# Editing a minibinder against a Francisella Abi-like protein

The target, an Abi-like family protein from Francisella or one domain of it: MKQINIQKFITAKRIAKYSSLESYKLNILESQKYYSSLSILEVSLRNAIDFYFTERYGESWTDLLDIFKYKEISKIEEAKNFLKLKQEECTKDKIVAELNFGFCTSLFSKTYEEQMRKNNLIKIFNNLPKNKQINRAYLSRKLNNIRNFRNRIFHYEKIINKPEYLNIENDINEILEFLDKEILGFSIGLNI

The starting binder, 64 residues long: MLPFSRRERLRAQKPNPDYRLFRAFLLAFLAARRRNPGGERSPEARFYERLSEYYFERAKARLR

Folding the sequences together gives this model.
């Protein structure tokens, strides 16, 4: 009876992506492991970018036309419209809070090379290593892989046995460490 | 902490016919994305997105 009910609610098509029901369960348990670190990374990166853009462009940087391409300005305008529909004030802080991880990672693309060249990265990442060449392209590659990983988790998709995620825990922790040593420590402390 | 560029805040949004059309078609895109089963990939949503982007690029060209 218990096995029949599981098959009713977890379709054959979904199970076929795994070698067994236990492999499906393992994927769920493995996904749970990353909630804290991904949550802290998304919030911390977004706030670090907001601090940097506020310093560079002023408190009203979400209102500037010239610094963003269509994709990014559209996300800002979508956030403003969402706040308007909720009858909330469109303050910069509320707009920034509506910007997703994908918005933040897109700012490391080549389109934004001027803003994200190495001498500006230290204004976002306060703990960049002295003995490695960490540049915009390095961060873009890591952040895009982390974004893809995060999206698979939030869509309840398979993450186990994928070569691109072999080092994902280390990559997440590396970005957290680049942002701030204390933020890394806080994240690790949540994973007992 | 000092602003990197005080001059860039002067490029804040001003009323601009093309920017208003950009926003109008962006809102139409968002509505079409919500109401169509294909979401943002639906023909209606793609149509409004193309128009939205076209008027955005025109709006930016006016600033130069």
């Amino acid at each position: 009876m218990k096995q029949i009910n599981i098959q009713k609610f977890i379709t054959a098509k979904r199970i076929a992506k795994y070698s067994s029901l236990e492999s499906y369960k393992l994927n769920i348990l493995e996904s749970q492991k990353y909630y804290s670190s991904l949550s802290i990374l998304e919030v911390s990166l977004r706030n670090a970018i907001d601090f940097y853009f506020t310093e560079r462009y002023g408190e009203s940087w979400t209102d500037l036309l010239d610094i963003f391409k269509y994709k990014e300005i559209s996300k800002i305008e979508e956030a403003k419209n969402f706040l308007k529909l909720k009858q909330e004030e469109c303050t910069k802080d509320k707009i920034v809070a509506e910007l997703n991880f994908g918005f933040c990672t897109s700012l490391f693309s080549k389109t934004y090379e001027e803003q994200m060249r190495k001498n500006n990265l230290i204004k976002i990442f306060n703990n960049l290593p002295k003995n490695k060449q960490i540049n915009r392209a390095y961060l873009s590659r890591k952040l895009n892989n982390i974004r893809n990983f995060r999206n698979r988790i939030f869509h309840y998709e398979k993450i186990i046995n994928k070569p691109e995620y072999l080092n994902i825990e280390n990559d997440i922790n590396e970005i957290l460490e680049f942002l701030d040593k204390e933020i890394l420590g806080f994240s690790i402390g949540l994973n007992i | 902490m000092l602003p990197f560029s005080r001059r860039e805040r002067l490029r804040a949004q001003k009323p601009n016919p093309d920017y208003r059309l950009f926003r109008a078609f962006l809102l139409a895109f968002l509505a079409a994305r919500r109401r169509n089963p294909g979401g943002e990939r639906s023909p209606e949503a793609r149509f409004y997105e193309r128009l939205s982007e076209y008027y955005f690029e025109r709006a930016k060209a006016r600033l130069r």

The site centres on target residues L65 to N81, a loop and the helix after it. Hydrophobic L65, Y70 and I73 lie among charged residues such as D66, K69, E77 and E78. Every structure and binding outcome here is predicted, not measured. Each round edits the incumbent, the best binder so far, and is compared with it.

## Round 1

Binder R33 forms a salt bridge with target E78, close to the like-charged K75, and binder F56 packs against target K69, Y70 and I73. What happens with R33T and F56W together?

Computed binding goes down, so neither edit is kept. T33 makes no lasting contact, W56 trades target K69 for L65, and the binder shifts, losing its K60 hydrogen bond to the target F68 backbone. The lost salt bridge, the bulkier ring or both could be responsible.

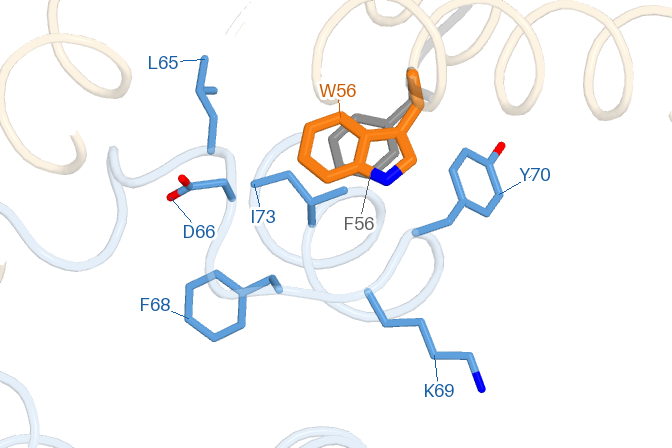
F56W near target L65, K69, Y70 and I73, with the old side chain gray, the new one orange and target residues blue. Throughout, dashed lines are the polar contacts of just the one model drawn; some don't hold up in repeat predictions, and the text doesn't count them.

## Round 2

Binder Y19 rests on target L65 and hydrogen-bonds to E77. How does Y19V fare?

Predicted binding is reduced, and the incumbent stays. Valine still touches L65 but cannot make the hydrogen bond, and binder R23 stops packing against target E77. With nothing gained in return, the looser hold on E77 probably explains the drop.

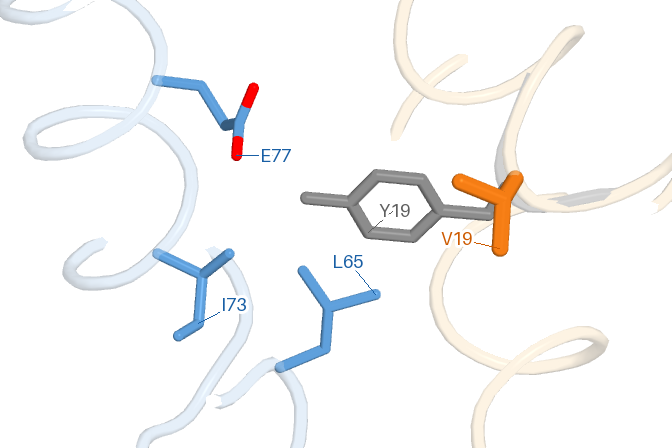
Y19V with target L65, I73 and E77.

## Round 3

F4, in a loop at the binder's start, lies against target R56. What does F4A do?

Predicted binding is essentially unchanged, and the edit is set aside. Alanine has no steady contact, which suggests that the ring contributes little.

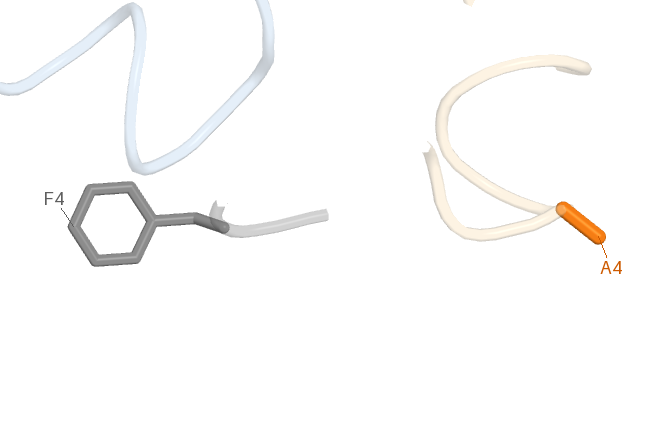
F4A, with the old binder laid onto the new pose and no target residue near enough to draw.

## Round 4

P15, in the binder's first helix, has no steady target contact, while binder Y19 still meets target L65 and E77. What about P15A with Y19V?

Computed binding goes up, and both edits enter the incumbent. A15 makes no contact and V19 keeps only L65, but the pose shifts: binder R6 now packs on target G58, and binder L10 on target D63 and L64.

Only P15A separates this design from round 2, so it makes the difference when V19 is present, though it is untested alone. Proline restricts the backbone, and replacing it may let the first helix settle against the target.

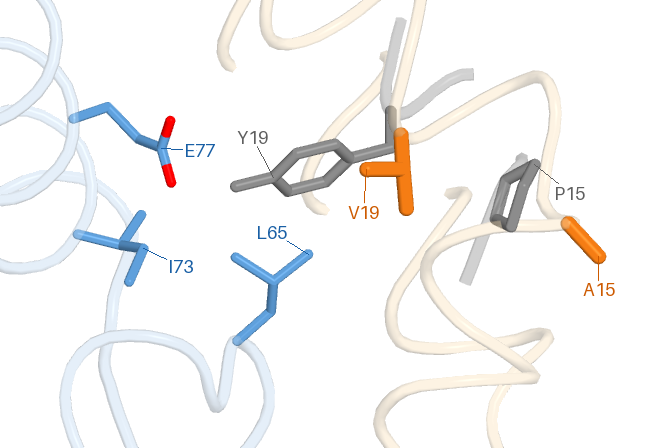
Y19V and P15A with target L65, I73 and E77.

## Round 5

Binder R6 touches target G58 and hydrogen-bonds to the backbone of target Y57. What follows from R6I?

Predicted binding is improved, and I6 is carried forward. Isoleucine gives up the hydrogen bond and packs against target L64. A compact hydrophobic side chain likely suits that leucine better than a flexible, charged one does.

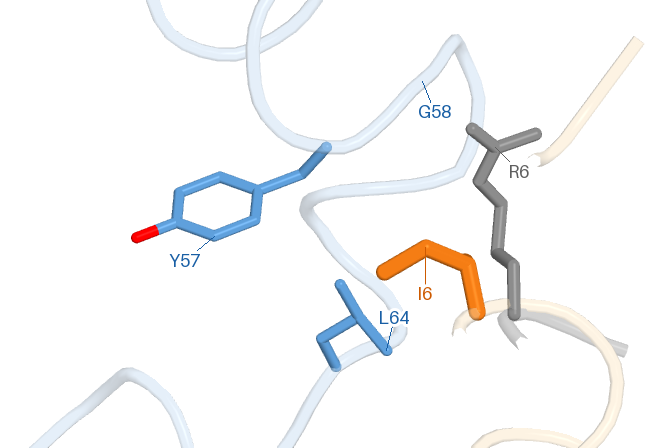
R6I with target Y57, G58 and L64.

## Round 6

E57, in the binder's third helix, only grazes target Y70. Does E57R change anything?

Computed binding holds level, so E57 stays. Arginine finds no lasting partner, and charge seems to matter little at this edge of the interface.

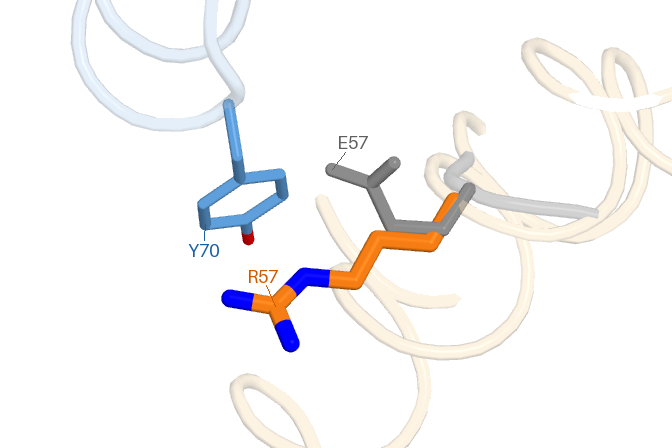
E57R beside target Y70.

## Round 7

Binder E53 packs against target Y70. How does E53K compare?

Computed binding goes up, and K53 joins the incumbent. Lysine packs against the same tyrosine, so the contacts do not explain the gain. A positive charge may suit the aromatic ring or the site's acidic residues, but that is conjecture.

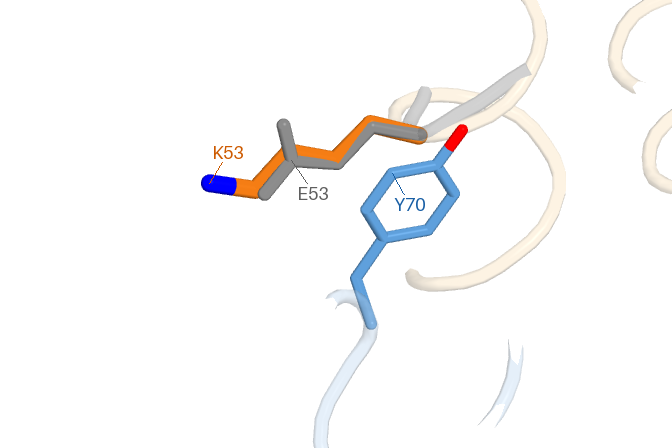
E53K beside target Y70.

## Round 8

Binder E49 also leans on target Y70, whereas binder Y54 has no steady target contact. What comes of E49N with Y54R?

Predicted binding is about the same, and neither edit is adopted. N49 keeps the packing and adds hydrogen bonding to Y70, including through the backbone, while R54 stays out of contact. The extra bonding brings no evident benefit in this pair.

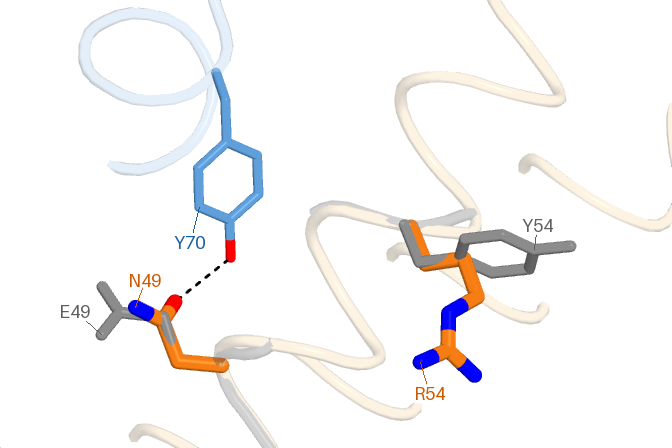
E49N and Y54R with target Y70.

## Round 9

With binder E49 still against target Y70, what does E49N do alone?

Again computed binding is level, and the incumbent stands. Asparagine packs on Y70 and hydrogen-bonds to it. That bond may merely replace one with water, leaving little net gain.

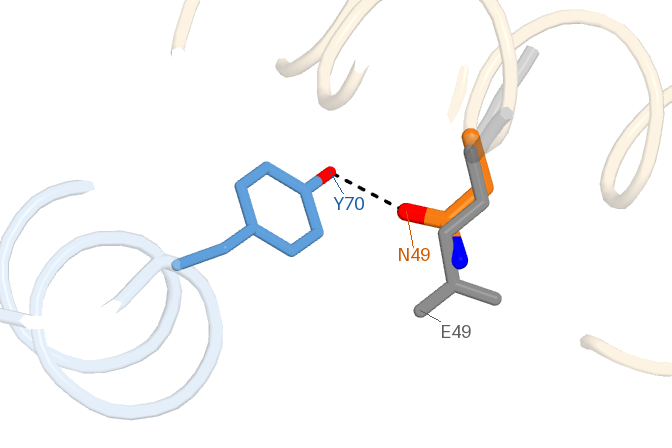
E49N beside target Y70.

## Round 10

Binder K60 packs on target D66 and hydrogen-bonds to the F68 backbone, near the like-charged K69. What is the effect of K60H?

Predicted binding is reduced, so lysine remains. Histidine still meets D66 but bonds to the backbone of target L65 instead, and binder E49 loses its packing on target Y70. Lysine's reach and its charge beside acidic D66 probably outweigh any repulsion from K69.

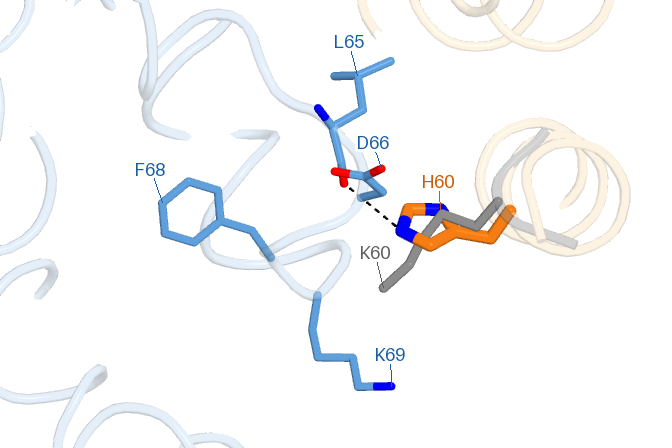
K60H with target L65, D66, F68 and K69.

## Round 11

L26, in the binder's second helix, sits against target S74 and E77. How does L26F perform?

Predicted binding is unchanged, and L26 stays. The ring keeps those contacts and reaches target E78 too. This polar surface apparently has room for a larger hydrophobic group but offers it little reward.

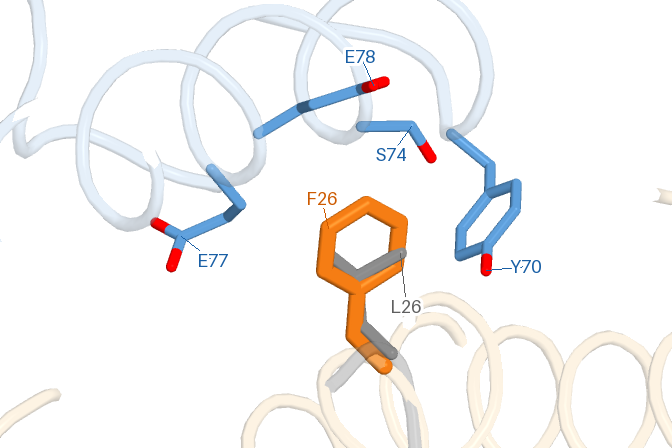
L26F with target Y70, S74, E77 and E78.

## Round 12

Binder L26 touches target S74 and E77, and binder E49 touches target Y70. What if L26F and E49N are combined?

Computed binding stays where it is, as does the incumbent. F26 again extends to E78 and N49 again hydrogen-bonds to Y70, with no sign that either helps the other.

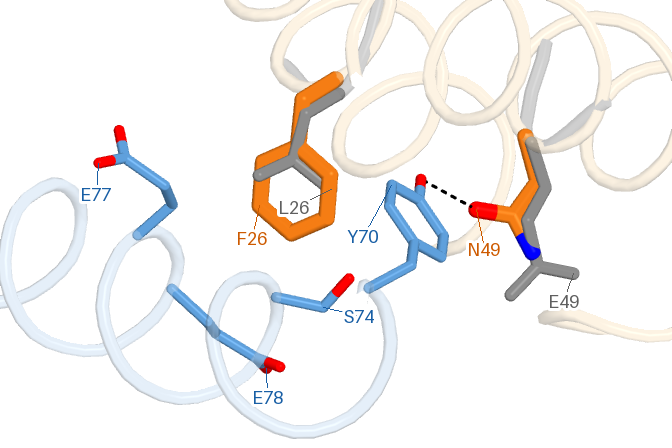
L26F and E49N with target Y70, S74, E77 and E78.

## Round 13

Binder F22 packs against target Y70, I73 and E77, and binder F56 now covers target L65, K69, Y70 and I73. What results from F22W with F56I?

Computed binding goes down sharply, and both edits are discarded. W22 leaves Y70 and picks up L65, while I56 loses K69. Binder R23 is also no longer near the like-charged target K80. Enlarging one side chain and shrinking the other likely spoils the fit around Y70 and I73, though their effects cannot be separated.

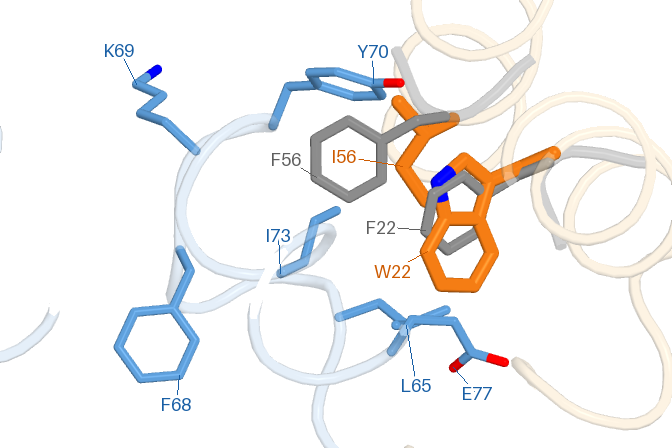
F22W and F56I with target L65, K69, Y70, I73 and E77.

## Round 14

P3, in the binder's opening loop, makes no lasting target contact. Does P3G matter?

Predicted binding shows no real change, and P3 is retained. Glycine makes no contact either, so any added flexibility seems to leave the interface alone.

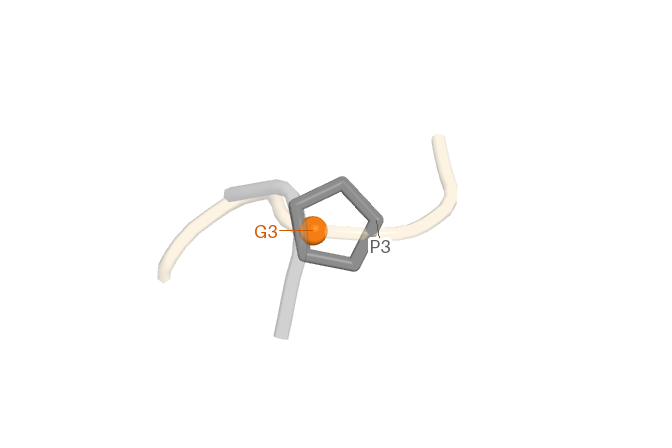
P3G, with no target residue near enough to draw.

## Round 15

Binder L27 rests against target N81. What does L27M bring?

Computed binding is much as before, so the edit is not taken. Methionine packs against the same asparagine, and these similarly sized hydrophobic residues appear interchangeable here.

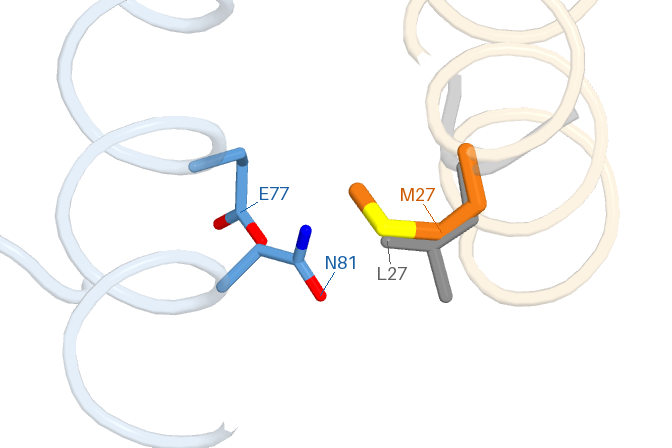
L27M with target E77 and N81.

## Round 16

Binder E57 still just brushes target Y70. How does E57Y turn out?

Predicted binding is unchanged, and the incumbent stands. The new tyrosine packs on target Y70 and hydrogen-bonds to its backbone. Glutamate, arginine and tyrosine all fare alike, suggesting that the position is peripheral.

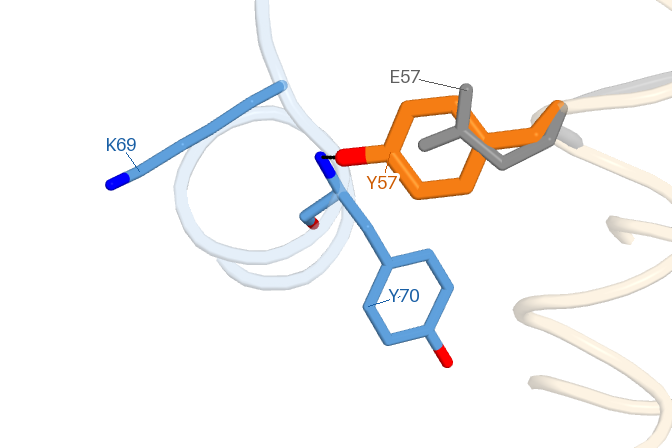
E57Y with target K69 and Y70.

## What the target wants

The best design is the one from round 7, carrying R6I, P15A, Y19V and E53K: MLPFSIRERLRAQKANPDVRLFRAFLLAFLAARRRNPGGERSPEARFYERLSKYYFERAKARLR

Its predicted binding is far better than the starting binder's, and its interface is modelled with confidence.

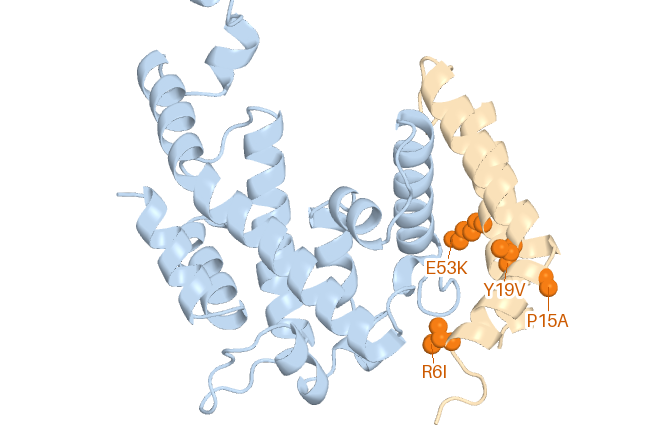
The final complex, with the target pale blue, the binder pale orange and side chains that differ from the start as orange spheres.

The predictions favor a hydrophobic centre, with binder F22 and F56 covering target Y70 and I73 and, when paired with A15, V19 on target L65. They also favor a first helix that reaches the target. There, hydrophobic I6 meets target Y57 and L64, and L10 meets target D63 and L64. Binder R9 forms a salt bridge with target D66, and binder Q13 hydrogen-bonds to the backbone of target D63 and L65.

Around this centre, the modelled interface uses long, positive side chains. Binder R23 and R33 pair with target E77 and E78, and lysine is preferred at binder positions 53, against target Y70, and 60, by target D66 and F68. Binder S52 hydrogen-bonds to target Y70, while L26, L27 and L30 line the target helix from S74 to N81. Some of these, including R9, Q13 and R23, are never edited, so their roles rest on the modelled contacts alone.

The predictions argue against histidine at binder position 60, Y19V without P15A, and the paired edits that replace F56 along with F22 or R33. Binder positions 3, 4, 26, 27, 49 and 57 tolerate the edits tried, but added contacts at 26, 49 and 57 bring no computed gain.